Engineer: The target is a helix-turn-helix DNA binding domain protein from an unclassified Zitchvirus, with the sequence MTDKPRLLRQGQAAEYIGVGISTIQRMIASGALPTVQLTPKGWPMIDRHDLDAYIEQRKQAKEIAG

The starting antibody Fv, numbered sequentially along each chain, is VH: QVQLQQSGAELMKPGASVKISCKATGYSLTFDFVEWVKQRPGHGLEWIGEINAGFGLINYNEKFKGKATFTADTSSNTAYMQLSSLTSEDSAVYYCARFGDGKTDAFDYWGQGTSVTVSS VL: DIKMTQSPSSMYASLGERVTITCKASQDISNKLSWFQQKPGKSPKTLIYRASILFDGVPSRFSGSGSGQDYSLTISSLEYEDMGIYYCLQDQSLPPTFGSGTKLEIK

Backbone model:
């Protein structure tokens, strides 16, 4: 884990947290997961730190409400 | 065997709120999205929104923000949709469905539907 | 929002006939298209997902094809139990959007 790249493509992000790519795409769409675009023509990437932070937040959550 | 079991029909008065349940069996709802869909005669099928209880992800169709609210109880493996400030326009059949993330990546299993009738 | 244009809106067909129903998306949906069957008084039933994959338990006379913006559902030989309303759905973009439906009746 510490030897993995910090910036991940969507498929790599999905693999990192053990979900399907549709979950990553929906996290981005909802605003729950920010993206990083290193160049104007580059693909949006996911900071692994943001994924880790999201998981830590979920560990403390007691109930899901809309 | 995956199954979605919805709560029974509701007769409601204008201005009231109703809460529809969708109990999943055969899988944990923490790993997949529960999709909510409205069907009215003459209006086809409309997506209301979705919830993934495991990741705390909720997406609403803009048309239904303020009307629908999603919750889930992971201990009972049940998702809920509450409709507020009911009007005759809310009279419909409401479905839940599973989005099988990392499986079908599609709406694959449907609940039997819950009829909500709002009296005039 | 991606608009799904489904045609025809209704049709009559004979037993054993080949039936084709189409959906056109307003933009490329990358095969993120499903087909559902709904019989009167029943919930939708998934037939096809990801444009061409037959859902478990669905008879092999059903097939899906297409790519990009243009998709089709085909019933190779119509049976009486196939009467109902058929819907397509795209889930490439939120919000997922349905076609308006095709009512299929046997004459």
């Amino acid at each position: 884990m510490t030897d993995k790249p910090r910036l991940l493509r969507q498929g790599q992000a999905a693999e990192y947290i053990g979900v399907g790519i549709s979950t990553i795409q929906r996290m981005i769409a909802s605003g729950a997961l920010p993206t990083v675009q290193l160049t104007p023509k580059g693909w949006p990437m996911i900071d692994r730190h943001d994924l880790d932070a999201y998981i830590e937040q979920r560990k403390q959550a007691k109930e899901i409400a809309g | 065997q995956v199954q979605l079991q919805q709560s029974g029909a509701e007769l409601m008065k204008p201005g009231a709120s109703v809460k529809i349940s969708c109990k999943a069996t055969g899988y944990s709802l923490t790993f997949d999205f529960v999709e909510w869909v409205k069907q009215r005669p003459g209006h086809g099928l409309e997506w209301i929104g979705e919830i993934n209880a495991g990741f705390g992800l909720i997406n609403y169709n803009e048309k239904f923000k303020g009307k629908a609210t999603f919750t889930a109880d992971t201990s009972s493996n049940t998702a809920y949709m509450q409709l507020s400030s009911l009007t005759s326009e809310d009279s419909a059949v409401y479905y839940c469905a599973r989005f099988g993330d990392g499986k079908t990546d599609a709406f694959d299993y449907w609940g039997q539907g819950t009829s909500v009738t709002v009296s005039s | 929002d991606i608009k799904m244009t489904q045609s025809p809106s209704s049709m009559y067909a004979s037993l054993g006939e080949r039936v084709t129903i189409t959906c056109k998306a307003s933009q490329d949906i990358s095969n993120k298209l499903s087909w559902f069957q709904q019989k009167p008084g029943k919930s939708p039933k998934t037939l096809i997902y990801r444009a061409s994959i037959l859902f478990d338990g669905v008879p092999s006379r059903f097939s899906g094809s297409g790519s990009g913006q243009d998709y089709s559902l085909t019933i190779s030989s119509l049976e009486y139990e196939d009467m109902g309303i058929y819907y397509c759905l795209q889930d490439q973009s939120l919000p997922p959007t349905f076609g308006s439906g095709t009512k299929l009746e046997i004459k």

Analyst: Nothing here is measured; all structures and effects on binding are computed predictions.

Engineer: In CDR-H2, VH Ala53 makes a backbone hydrogen bond to target Arg58. True or false: changing alanine 53 to serine would cost some predicted binding.

Analyst: False; predicted binding is retained. Serine keeps that bond, which needs no particular side chain, and its hydroxyl finds no new partner. The starting design remains the reference, our best so far.

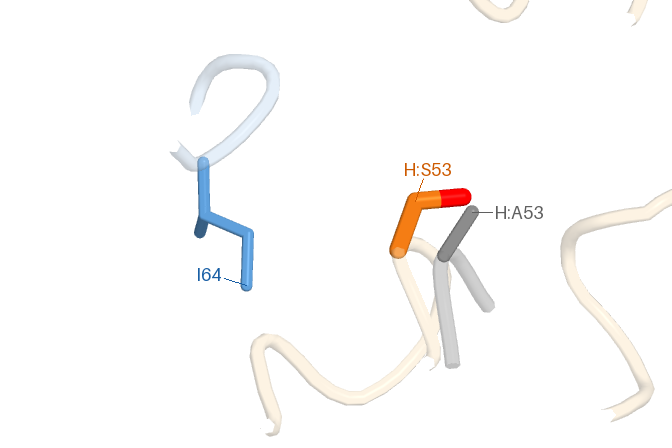
VH alanine 53 to serine near target Ile64, with the old side chain gray, the new one orange and the target blue. In every panel, a dashed line is a polar contact in that particular model; some don't hold up in repeat predictions, and the text doesn't count them.

Engineer: VH Gly54 also bonds to target Arg58 through the backbone. What happens if we change glycine 54 to aspartate?

Analyst: Predicted binding is roughly unchanged, so we keep glycine. The backbone bond survives, but the added negative charge forms no salt bridge.

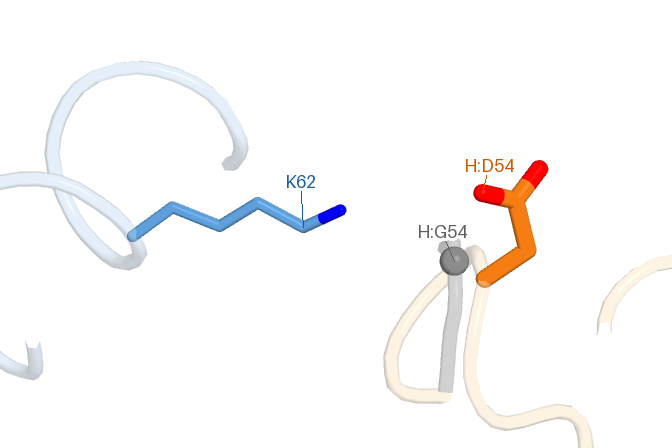
VH glycine 54 to aspartate, with target Lys62.

Engineer: VH Phe55 packs against target Val19 and Tyr54, with a backbone bond to the latter. In CDR-H3, VH Asp101 rests on target Gly20 and hydrogen-bonds to its backbone and to Thr23. Would changing phenylalanine 55 to tyrosine and aspartate 101 to tyrosine leave predicted binding unaffected?

Analyst: No, it drops, and the pair is discarded. The variant has no reliable placement on the target. Losing aspartate's hydrogen bonds may matter, but this round cannot separate the changes.

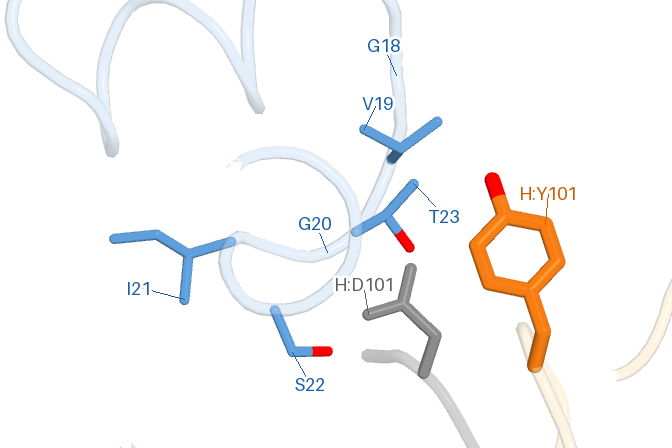
VH aspartate 101 to tyrosine, with target residues Gly18 through Thr23.

Engineer: VH Gly102, also in CDR-H3, only grazes target Gly20. Label glycine 102 to leucine as gain, loss or neutral.

Analyst: A large predicted gain, and this becomes the reference. Leucine packs against target Val19 and Gly20, while VH Asp105 and VL Lys32 both acquire hydrogen bonds to target Ser22. The hydrophobic side chain probably covers loop surface that glycine leaves bare, and may steady CDR-H3 so that nearby polar groups line up.

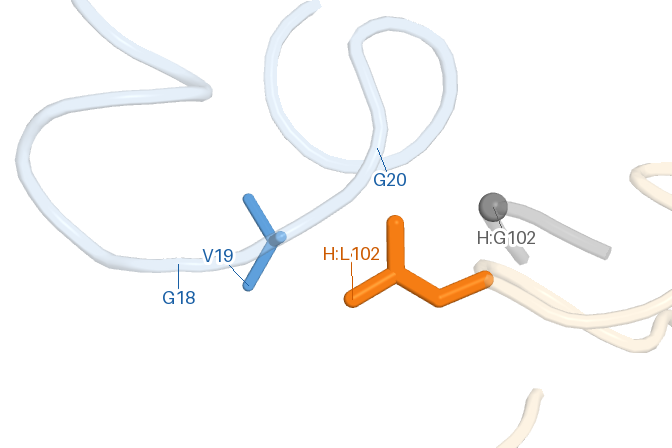
VH glycine 102 to leucine, with target Gly18, Val19 and Gly20.

Engineer: VH Asp105 now bonds to target Ser22, and VL Leu94 in CDR-L3 lies against target Arg26. With aspartate 105 to glycine and leucine 94 to arginine, is binding predicted to be stronger?

Analyst: No, it is predicted to be weaker, so neither stays. Glycine makes no lasting contact, and the new arginine still touches target Arg26 but brings two positive charges together. VH Leu102 also loses target Gly20, and VL Lys32 loses target Ser22. Repulsion and missing hydrogen bonds could both contribute.

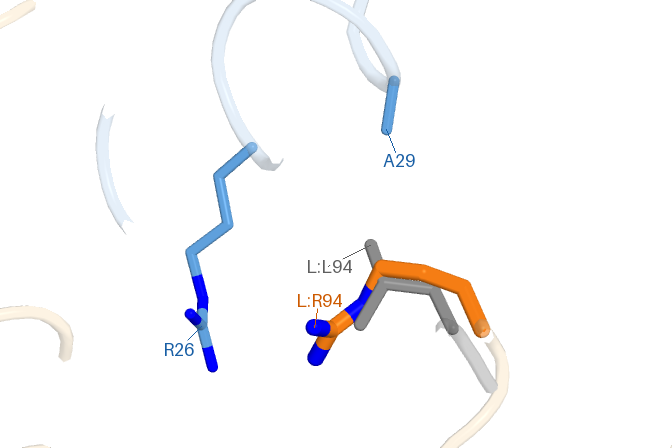
VL leucine 94 to arginine, with target Arg26 and Ala29.

Engineer: VH Leu29 in CDR-H1 has no persistent contact with the target. True or false: leucine 29 to isoleucine would cost some predicted binding.

Analyst: False; it holds about level, and the reference stands. Isoleucine makes no lasting contact either, so a similar hydrophobic residue here probably alters little at the interface.

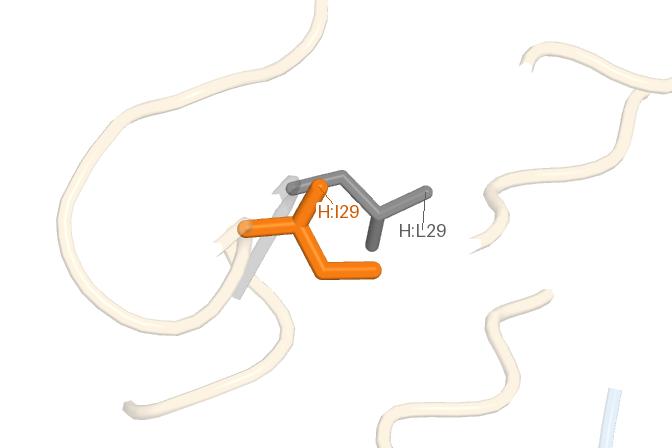
VH leucine 29 to isoleucine, with no target residue close enough to draw.

Engineer: In the same loop, VH Phe33 packs against target Thr23 and Arg26. What happens with phenylalanine 33 to arginine?

Analyst: Predicted binding gets weaker, and we keep phenylalanine. Arginine hydrogen-bonds to target Ser22 and touches Arg26, but sets like charges side by side. VH Phe99 loses its packing on target Arg26, and both VH Asp105 and VL Lys32 lose their bonds to target Ser22. Trading a neutral ring for a positive charge seems to unsettle the whole patch.

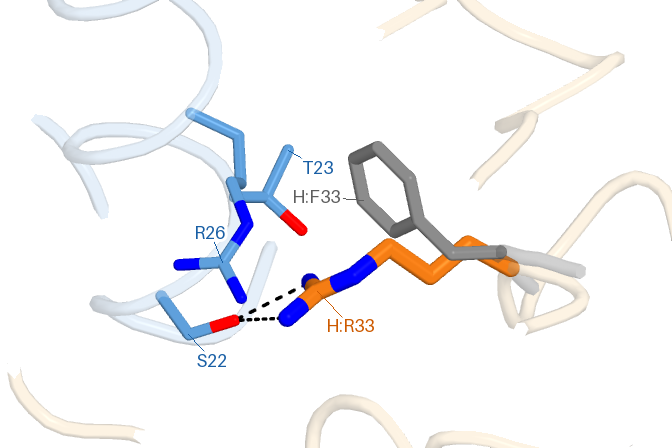
VH phenylalanine 33 to arginine, with target Ser22, Thr23 and Arg26.

Engineer: Again VH Phe33 starts against target Thr23 and Arg26, and VH Asp105 is bonded to target Ser22. Would phenylalanine 33 to glutamate with aspartate 105 to phenylalanine leave predicted binding unaffected?

Analyst: No, it falls sharply, and the reference stands. No dependable bound arrangement emerges. Glutamate might seem a good match for target Arg26, but the pair removes both the ring at 33 and the hydrogen bond at 105, and either loss could be responsible.

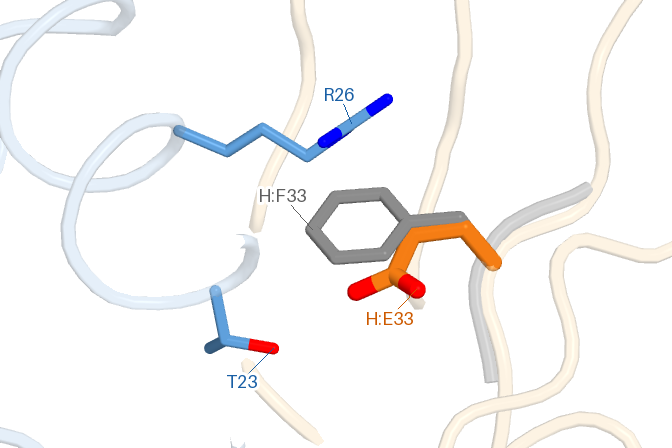
VH phenylalanine 33 to glutamate, overlaid on the reference pose, with target Thr23 and Arg26.

Engineer: In the current reference, VH Phe55 still contacts target Val19 and Tyr54, and VH Asp101 bonds to target Gly20 and Thr23. Label phenylalanine 55 to tyrosine plus aspartate 101 to tyrosine, on this background, as gain, loss or neutral.

Analyst: A large predicted loss, so the pair is set aside again. The antibody's position is once more uncertain. VH Leu102 apparently cannot make up for these changes, whose separate effects remain unknown.

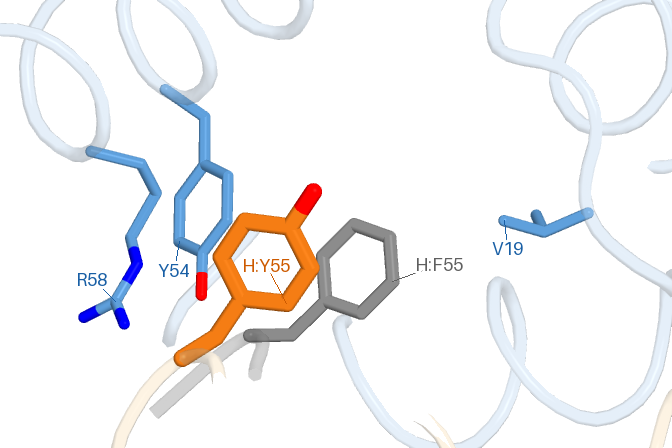
VH phenylalanine 55 to tyrosine, overlaid on the reference pose, with target Val19, Tyr54 and Arg58.

Engineer: VH Asp101 and Asp105 together hydrogen-bond to target Gly20, Thr23 and Ser22. With aspartate 101 to serine and aspartate 105 to tyrosine, is stronger binding predicted?

Analyst: No, it is predicted to be far weaker, with no trustworthy pose, so both aspartates stay. Target Ser22 and Thr23 lie at the start of a helix, where exposed backbone NH groups generally welcome negative charge. Hydroxyls may be poor substitutes there, though neither change is isolated.

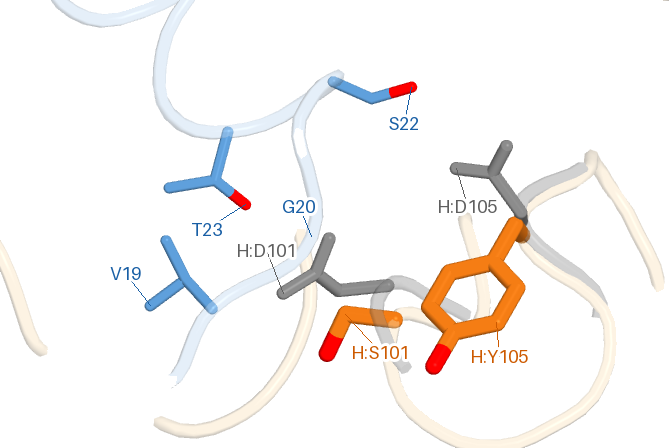
VH aspartate 101 to serine and aspartate 105 to tyrosine, overlaid on the reference pose, with target Val19, Gly20, Ser22 and Thr23.

Engineer: Back to VH Phe33, lying against target Thr23 and Arg26. True or false: phenylalanine 33 to tyrosine would cost some predicted binding.

Analyst: False; predicted binding is about the same, and the reference is unchanged. Tyrosine preserves both contacts and adds a hydrogen bond to target Thr23. The ring seems to be what counts, and the new bond may only repay the cost of taking a hydroxyl out of water.

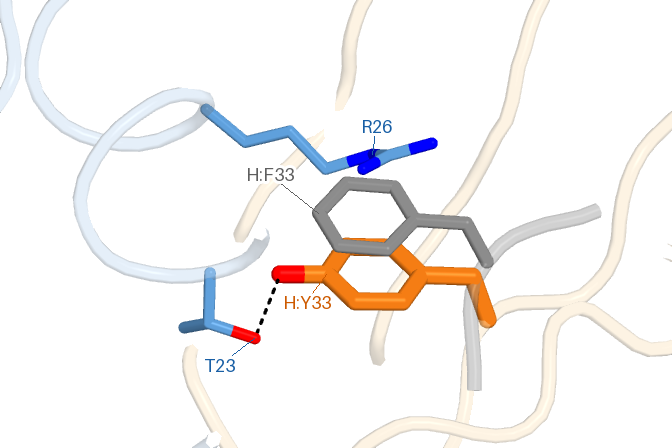
VH phenylalanine 33 to tyrosine, with target Thr23 and Arg26.

Engineer: VH Asp101 bonds to the target's Gly20 backbone and Thr23. What happens with aspartate 101 to tryptophan alone?

Analyst: Predicted binding gets much weaker, so aspartate stays. The complex cannot be placed with confidence, and this time a single change is responsible. Tyrosine, serine and tryptophan all lack the carboxylate, which suggests that group matters, although tryptophan's bulk may add to the damage.

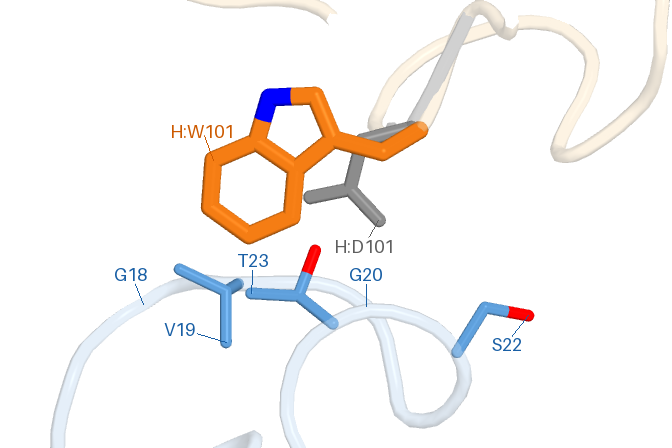
VH aspartate 101 to tryptophan, overlaid on the reference pose, with target Gly18, Val19, Gly20, Ser22 and Thr23.

Engineer: In CDR-H2, VH Leu57 packs against target Met27, and VH Ile58 just brushes target Ser30. Would leucine 57 to valine with isoleucine 58 to leucine leave predicted binding unaffected?

Analyst: No, it rises, and the pair enters the reference. Valine keeps the contact with target Met27, leucine reaches target Ile64, and VH Phe55 now touches target Met27 too. The loop may settle more snugly around the methionine, but neither change can take the credit alone.

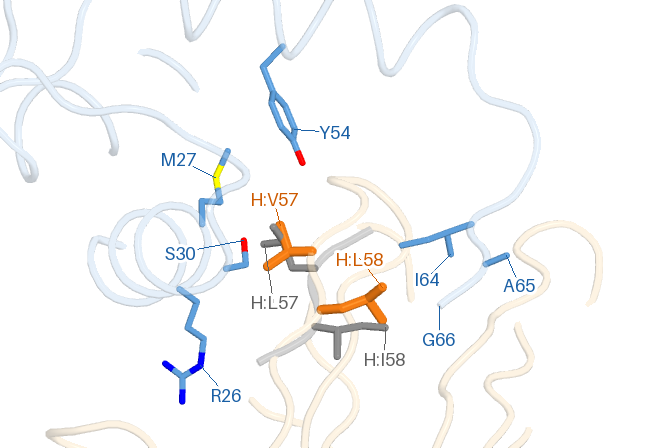
VH leucine 57 to valine and isoleucine 58 to leucine, with target residues including Met27, Ser30 and Ile64.

Engineer: VH Ala53 still has its backbone bond to target Arg58. Label alanine 53 to proline as gain, loss or neutral.

Analyst: Neutral in the prediction, so alanine stays. The bond persists, although VH Phe55 slips off target Met27. As with serine, the side chain seems to matter little while the backbone bond is kept.

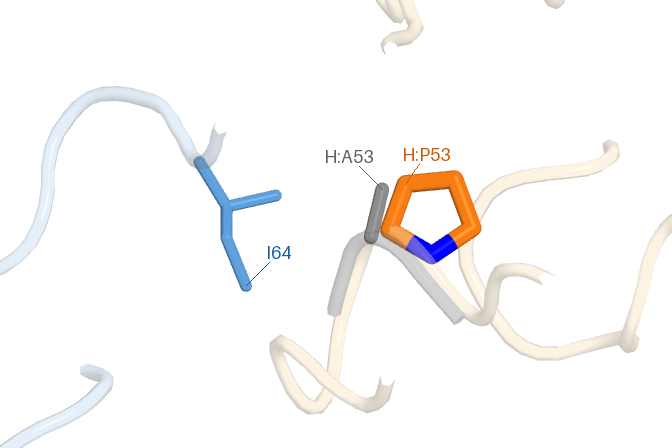
VH alanine 53 to proline, with target Ile64.

Engineer: VH Gly54 likewise retains its backbone bond to target Arg58. Is the glycine 54 to asparagine variant predicted to bind more strongly?

Analyst: No, more weakly, and we keep glycine. The bond remains, and VH Phe55 loses target Met27. The contacts don't explain the drop, since proline 53 loses the same contact without penalty. Aspartate is also tolerated at 54 in the starting design, so we cannot say glycine is required.

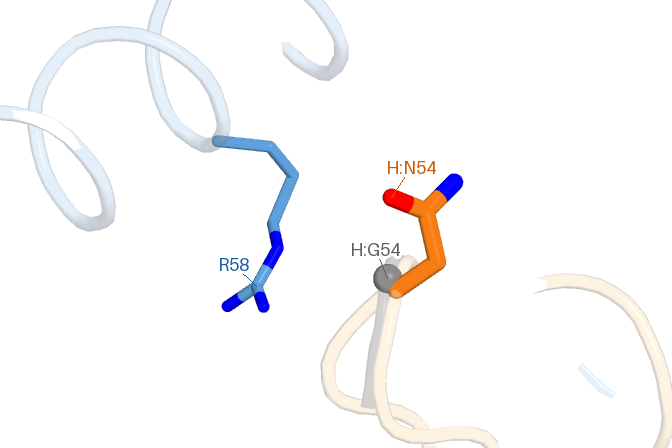
VH glycine 54 to asparagine, with target Arg58.

Engineer: VH Phe55 now packs against target Ile17, Val19, Met27, Tyr54 and Ile55, with a backbone bond to target Tyr54. True or false: phenylalanine 55 to leucine would cost some predicted binding.

Analyst: False; predicted binding improves, making this the reference. Leucine packs only against target Met27, but makes backbone bonds to both target Tyr54 and Arg58. The smaller side chain may let the loop sit better, though the contacts alone don't establish why.

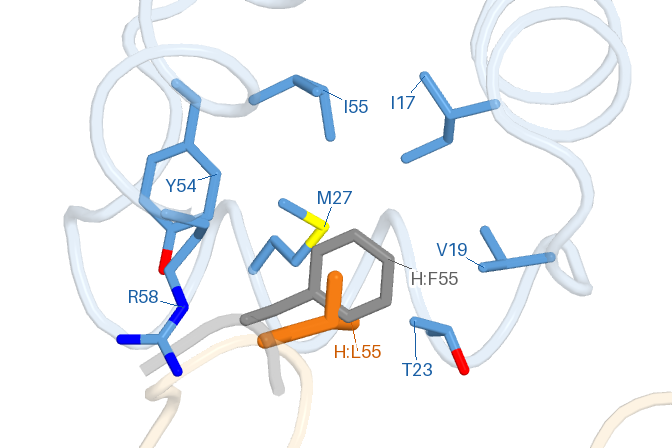
VH phenylalanine 55 to leucine, with target residues including Val19, Met27, Tyr54 and Arg58.

Engineer: Which design is best overall?

Analyst: That one, carrying VH Leu55, Val57, Leu58 and Leu102. It is predicted to bind far better than the start, with moderate confidence in the modelled interface. Its sequence is VH: QVQLQQSGAELMKPGASVKISCKATGYSLTFDFVEWVKQRPGHGLEWIGEINAGLGVLNYNEKFKGKATFTADTSSNTAYMQLSSLTSEDSAVYYCARFGDLKTDAFDYWGQGTSVTVSS VL: DIKMTQSPSSMYASLGERVTITCKASQDISNKLSWFQQKPGKSPKTLIYRASILFDGVPSRFSGSGSGQDYSLTISSLEYEDMGIYYCLQDQSLPPTFGSGTKLEIK

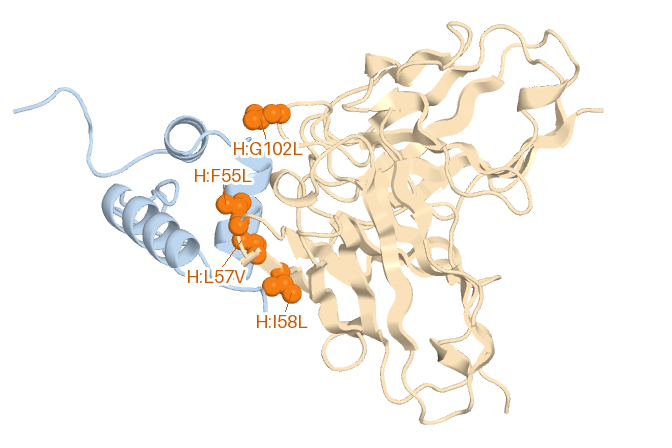
The final complex, with the target pale blue, the binder pale orange and the changed side chains as orange spheres.

Engineer: What does this target want from a binder?

Analyst: At the target's Val19 to Thr23 stretch, the predictions favor hydrophobic cover from VH Leu102, whose introduction gives the largest gain, beside hydrogen bonds from VH Asp101, VH Asp105 and VL Lys32. Around target Arg26, they favor an aromatic ring at VH 33, with packing from VH Phe99 and VL Leu94 and a salt bridge from VH Glu50. At target Met27, they favor modest aliphatic side chains at VH 55 and 57, the latter introduced alongside VH Leu58. VH 53 to 55 supply backbone bonds to target Tyr54 and Arg58, and VH Asn59 bonds to the target backbone at Arg26 and Ser30.

The predictions argue against positive charge beside target Arg26, asparagine at VH 54 and replacing VH Asp101. They also caution against replacing VH Asp105, though that evidence comes only from paired changes.